A minibinder for a pyridoxamine 5'-phosphate oxidase domain protein

The starting design is a helical minibinder of 94 residues. Its target is a pyridoxamine 5'-phosphate oxidase N-terminal domain-containing protein from Actinomycetes, possibly represented here by one domain.

Target sequence: MTAIFDEAVRARLQAPNIWYVGTVFADGAPQVSPMWVDLEGEGELMFNTSVGRVKEENLRRDPRVYLSHADAADPFDRVQISGEVARFIEGQEAHDHMDRLARKYLGSERFEWIMPGEQRVAVIVRPVKVRHIVGVERFRPGGPVPAP

Starting binder: MSEKEEEVRAELKRLAERFHESARRGDYDKALSYLEEMVKVKEEHGVKTEELLEALIENDDAYYFLLLFMARIGPKRDPEKIRKVMDKMFGVKR

Folding the sequences together gives this model.
Amino acid sequence: MTAIFDEAVRARLQAPNIWYVGTVFADGAPQVSPMWVDLEGEGELMFNTSVGRVKEENLRRDPRVYLSHADAADPFDRVQISGEVARFIEGQEAHDHMDRLARKYLGSERFEWIMPGEQRVAVIVRPVKVRHIVGVERFRPGGPVPAP
Amino acid sequence: MSEKEEEVRAELKRLAERFHESARRGDYDKALSYLEEMVKVKEEHGVKTEELLEALIENDDAYYFLLLFMARIGPKRDPEKIRKVMDKMFGVKR
């Protein structure tokens, strides 16, 4: 079942925020790394990698993707997304997607800082669960009792 | 590879290490200065783009770190200077 992004979450995906993106190794261990992320259409998200990267290999084997972002000024204002790879985009279209990220994060018309010999891959993710959390969750056990 | 080329490569690796250390500690002025030094070494010795990048970007994490450094520096510091340094490092012509 596909989760829906509300306006607040879409704004977080559209802004030049850094997201920590988790993928899963074959043995079940997580790999987590910071990524540039963008909204794709109205209900998907995108990030970009390249052929042969650890996360690219992980995602081709296991499509589960986990994303986390916390507001820079308030770390208790945060978004958590669990999703699955909907599709991989390669070739010129993957470069076009990378250009979109460069415009958003760097103010550059195109992404020109490509490693020699690198082939870009855009990863489109369908959300499965989305949580936008502000403040502190009720804490148990041994934590303070929430105010009434 | 000549003895001189080995010395230049070693110098680039030392500068790259100092860049990463400075950036990790949030000393972005020093981090940028190390990148500028790497560009000067590249220009002075005719170092190829691939060779400089090999010294600076040893793995995926280093590449993403450099991109994040550029993204975090750009909006609030000297984005023109950072972009110019990055262009020279990657051999981007304008």

The binder engages mainly through its fourth and fifth helices. Helix 4 lays nonpolar side chains against target I18, P34, W36, L106 and F111, and its D60 forms a salt bridge with target R53. Helix 5 gathers around target W113, in a loop whose M115 and P116 meet the binder's third helix. All structures and binding effects here are computed rather than measured, with each outcome reflecting how a predicted interface is judged. Each mutant is made from, and compared with, the best design so far, called the incumbent.

The first mutant is Y63→K/M86→L. Y63, on helix 4, hydrogen-bonds to the backbone of target W113 and touches target M115, while M86, on helix 5, rests against the same tryptophan. Predicted affinity for the target worsens. No reliable pose emerges, so lost contact with the loop is only a plausible cause, and neither swap can be singled out.

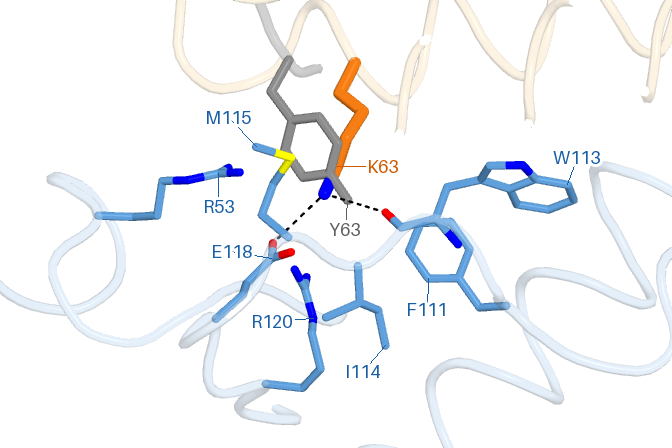
Y63→K beside target W113, M115 and R120, with the old side chain gray, the new one orange and target residues blue. Each close-up shows one of several predicted models, with close polar atoms joined by dashes; only those that persist from model to model count as bonds in the text.

In L53→E/Y63→V, the same tyrosine changes along with a helix 3 leucine that lies against target M115 and P116. This mutant is modelled as a worse binder than the incumbent. Its placement is uncertain, but a charge beside nonpolar residues and a shorter side chain at 63 could each be costly.

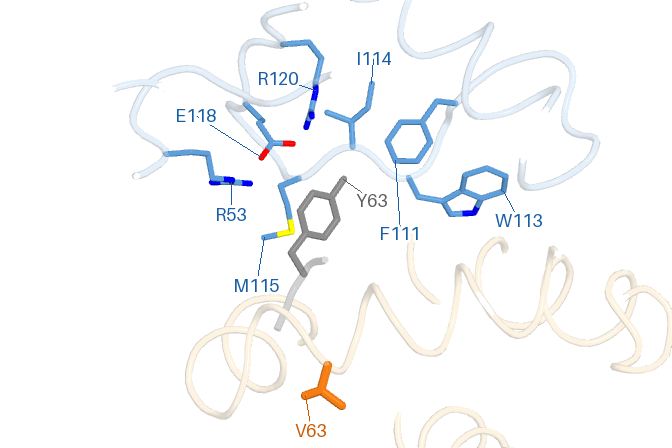
Y63→V, with the mutant laid onto the earlier pose, near target W113, M115 and R120.

R83→F replaces a helix 5 arginine that leans on target W113. The binder is expected to hold the target far more avidly, and this mutant becomes the incumbent. The phenylalanine keeps the tryptophan contact and also reaches target L106 and S108. Its flat, nonpolar ring probably fills the space between them better than a flexible, charged chain.

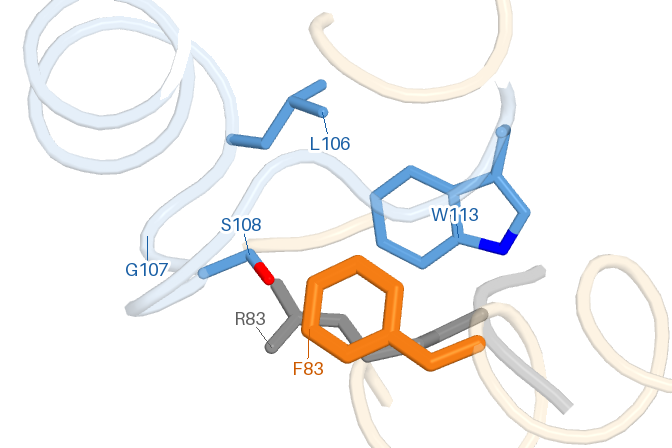
R83→F among target L106, S108 and W113.

F83→K puts lysine in place of that ring, with its contacts to target L106, S108 and W113. The computed call is far worse. Lysine only grazes target W113, supporting the inference that this site favors nonpolar bulk.

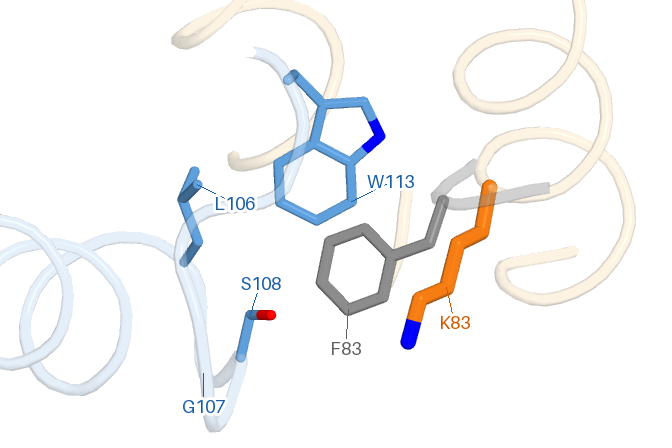
F83→K among target L106, S108 and W113.

D87→S/F90→R alters helix 5, where D87 hydrogen-bonds to target W113 and F90 covers target W113 and I114. Carrying these swaps, the binder is predicted to attach far less firmly. It cannot be placed with confidence. Serine may be too short for the hydrogen bond, and arginine may suit the nonpolar patch poorly.

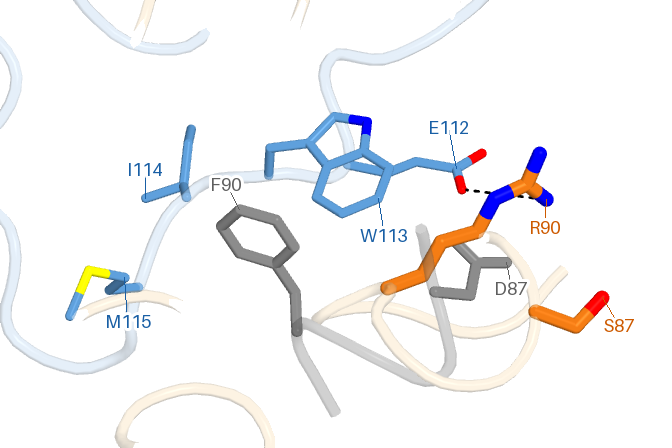
D87→S/F90→R along target E112, W113, I114 and M115.

Y28→D/F83→R changes a helix 2 tyrosine with no lasting target contact and returns arginine to the site beside target L106, S108 and W113. Modelled affinity falls sharply. D28 makes no lasting contact either, and R83 merely brushes target W113. Despite some gains elsewhere, binder M70 loses target L106 and W113, and binder F90 loses target I114. Given the lysine result, removal of the ring is the likelier cause.

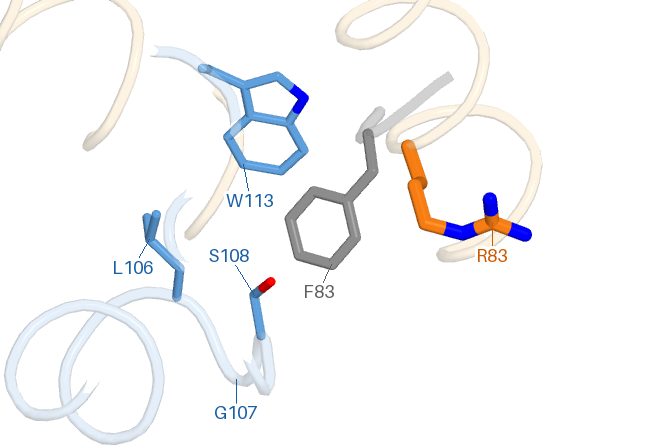
F83→R near target L106, S108 and W113.

F83→G/V92→E removes the same ring and replaces a loop valine that touches target E112. The prediction is a far worse binder than the incumbent. There is no dependable pose to inspect, though glycine would leave a gap and glutamate could repel target E112.

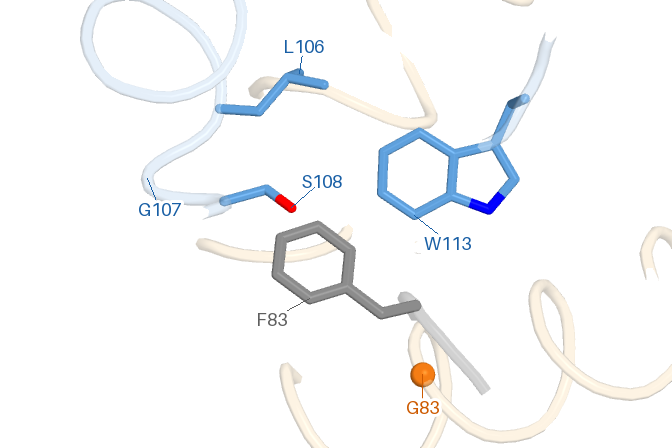
F83→G, with the mutant laid onto the earlier pose, near target L106, S108 and W113.

Y64→D/L67→M changes helix 4, where Y64 now lies against target P34 and M35, and L67 against target W36 and F111. This mutant is expected to bind more avidly and becomes the incumbent, with F83 retained. D64 still touches target P34 and adds a salt bridge to target K55, while M67 keeps both aromatic partners. Binder D60 gains a hydrogen bond to the backbone of target V54, and binder Y63 trades its bond to target W113 for one to target R120. The new charge pair is an attractive explanation, but the two swaps are not tested apart.

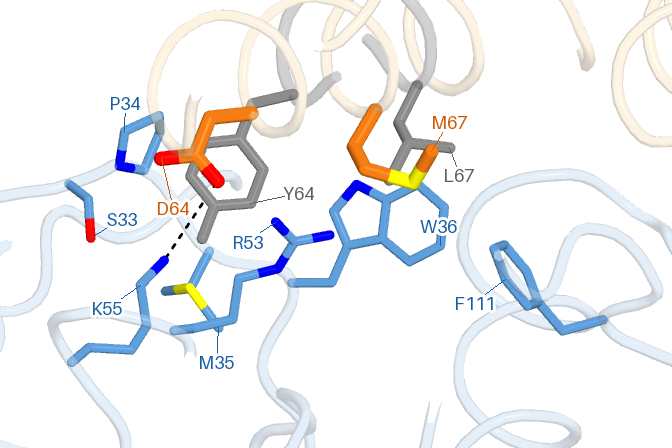
Y64→D/L67→M facing target P34, W36, K55 and F111.

L53→I/D87→Y replaces the leucine beside target M115 and P116 and the aspartate bonded to target W113. The predicted verdict is far worse. Isoleucine preserves the leucine's contacts, whereas tyrosine lies against target E112 and W113 without the hydrogen bond. Binder P75 also parts from target L106. The missing bond is a reasonable suspect, although the isoleucine may contribute.

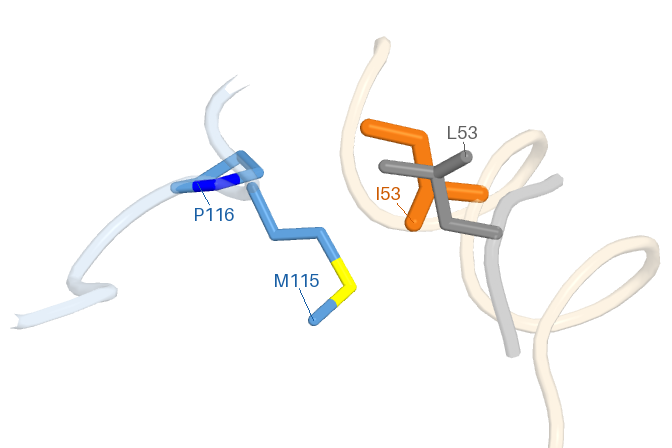
L53→I beside target M115 and P116.

Y63→F/M67→R alters the tyrosine that now touches target R53 and bonds to target R120, together with the methionine against target W36 and F111. With both swaps, the binder is modelled to attach far less firmly. F63, lacking the hydroxyl, scarcely meets either arginine. R67 still touches target W36 but brings its positive charge near target R120. Both the lost bond and the repulsion probably matter.

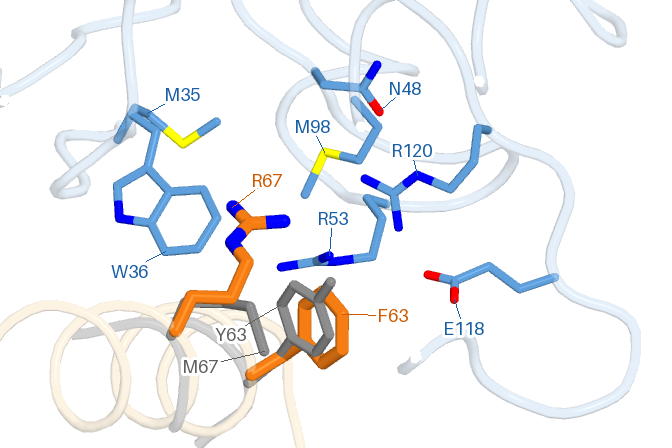
Y63→F/M67→R near target W36, R53 and R120.

M67→F/V92→L enlarges the residue against target W36 and F111 and the one against target E112. Computed affinity declines. Those contacts persist, and F67 adds target W113, but binder Y63 turns from target R53 and R120 toward target W113 and E118, and binder D60 loses its bond to target V54. The rigid ring may disturb its polar neighbors, so an added contact need not be a net gain.

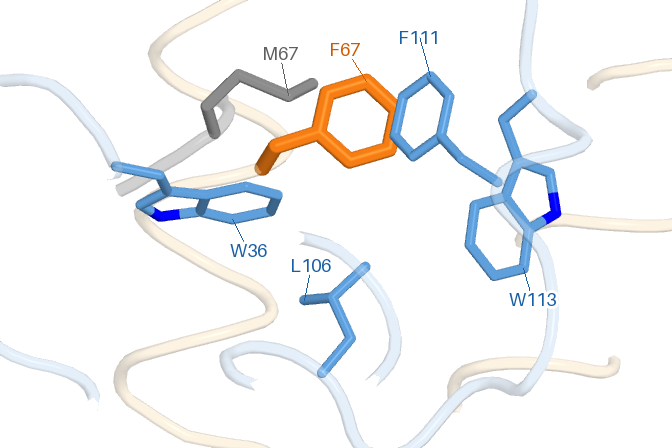
M67→F among target W36, L106, F111 and W113.

M70→K replaces a helix 4 methionine nestled against target L106 and W113. The mutant is predicted to be a far worse binder than the incumbent. The lysine only skims target Y105, and the whole pose shifts, breaking contacts with target P34, M115 and R120. The likely difficulty is the cost of burying a charge in a nonpolar part of the interface.

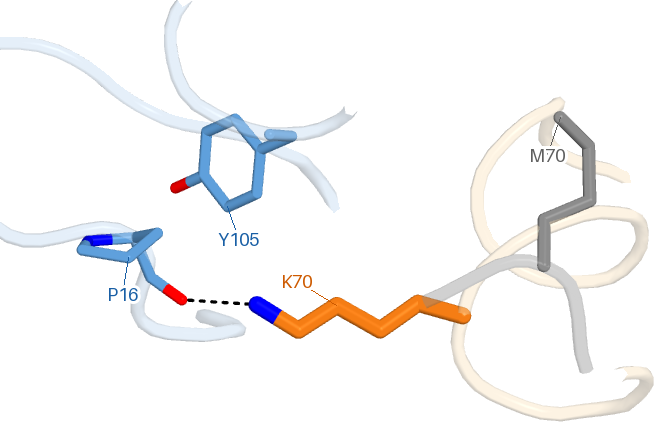
M70→K, with the old binder laid onto the new pose, near target P16 and Y105.

P75→Q exchanges a helix 4 proline that touches target L106. By prediction, this binder should hold the target more avidly, and it becomes the incumbent. Glutamine hydrogen-bonds to the backbone of target P16, and the backbone of binder M67 gains a bond to target W36. The long amide side chain offers a donor that proline lacks, and removing proline may also ease the helix.

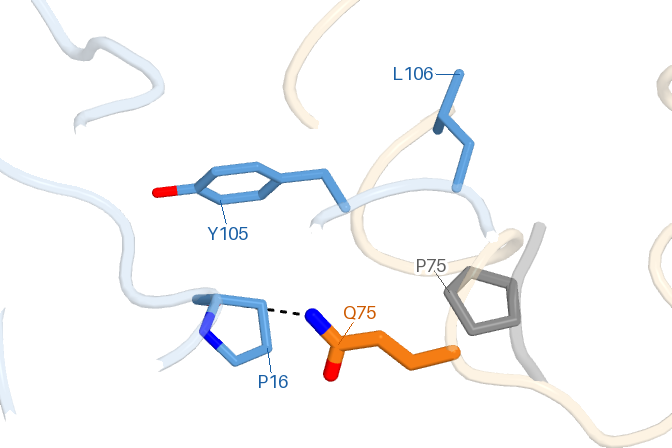
P75→Q near target P16, Y105 and L106.

G74→A/I82→L changes a helix 4 glycine that hardly reaches target Y105 and L106, and a helix 5 isoleucine with no consistent target contact. The computed call is better, and both swaps pass into the incumbent. A74 sets its methyl group against target L106, while L82 still has no consistent contact, and the backbone bond from binder M67 disappears. Alanine may fill a small gap and steady the helix, though leucine could help within the binder's own fold.

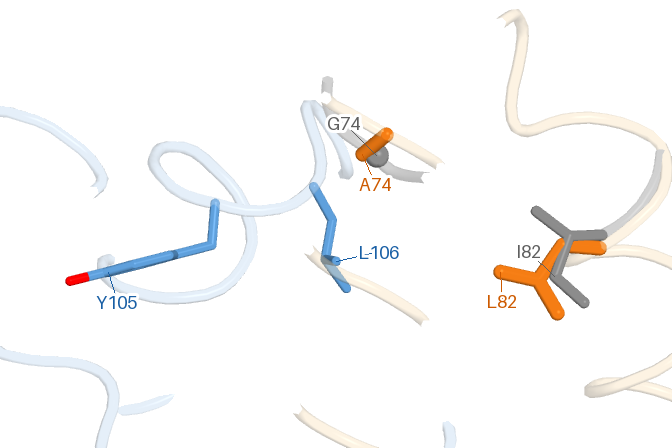
G74→A/I82→L with target Y105 and L106.

L53→D replaces the helix 3 leucine, which at this stage touches target M115. Carrying aspartate, the binder is expected to attach less firmly. D53 still meets that methionine, but binder Q75 loses its bond to target P16. A carboxylate is probably a poor partner for this nonpolar surface; the local contacts do not explain the distant loss.

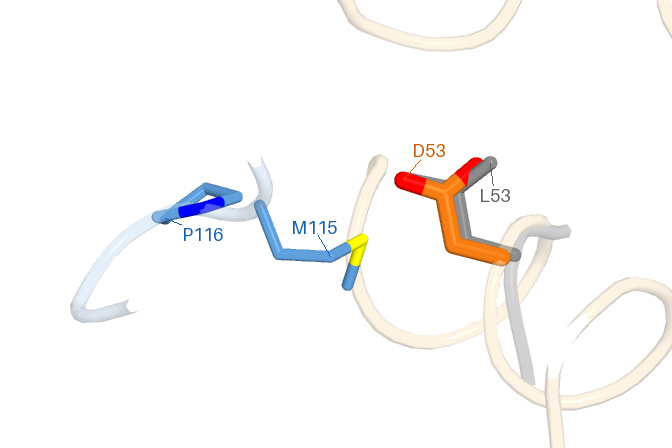
L53→D beside target M115 and P116.

L68→A shortens a helix 4 leucine that spans target I18 and P34. Predicted affinity worsens. Alanine reaches only the proline, and binder D64 gives up its salt bridge to target K55 while gaining a hydrogen bond to target S33. The leucine appears to cover a nonpolar patch and may also help position the nearby charge pair.

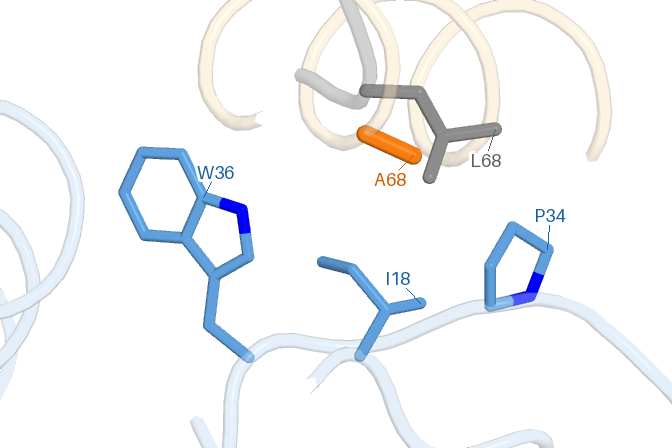
L68→A near target I18, P34 and W36.

The best design overall carries Y64→D/L67→M/G74→A/P75→Q/I82→L/R83→F. It is predicted to bind far better than the starting design, with a confidently modelled interface.

Final binder: MSEKEEEVRAELKRLAERFHESARRGDYDKALSYLEEMVKVKEEHGVKTEELLEALIENDDAYDFLMLFMARIAQKRDPEKLFKVMDKMFGVKR

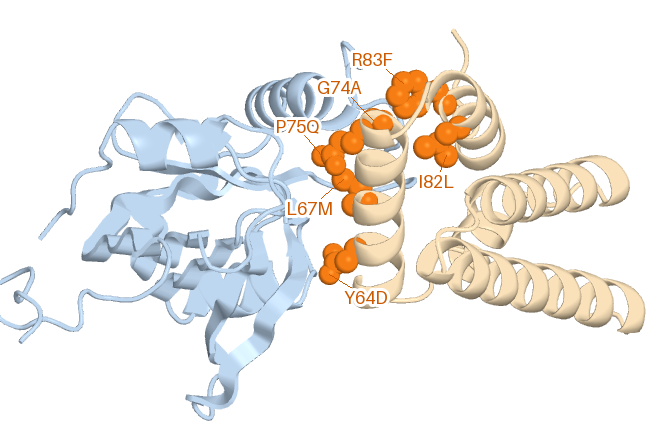
The whole final complex, with the target pale blue, the binder pale orange and side chains that differ from the start as orange spheres.

For this target, the predictions favor a nonpolar center bordered by well-matched polar groups. On binder helix 5, that means phenylalanine at 83, the clearest single gain, with M86, F90 and the hydrogen-bonding D87 around target W113. On helix 4, it means flexible nonpolar chains at 67 and 70 against target W36 and F111, leucine at 68 over target I18 and P34, and small alanines at 71 and 74. Binder position 53 is best kept nonpolar beside target M115.

At the border, the favored design pairs binder D60, D64 and R94 with target R53, K55 and E112, respectively. Binder Y63 offers its hydroxyl to target R120, and binder Q75 its amide to the backbone of target P16. The predictions disfavor lysine or arginine at 83, lysine at 70, an acid at 53 and trimming 68 to alanine. Less directly, since the evidence comes from paired swaps, they argue against replacing binder Y63, D87 or F90, or putting arginine or a rigid ring at 67.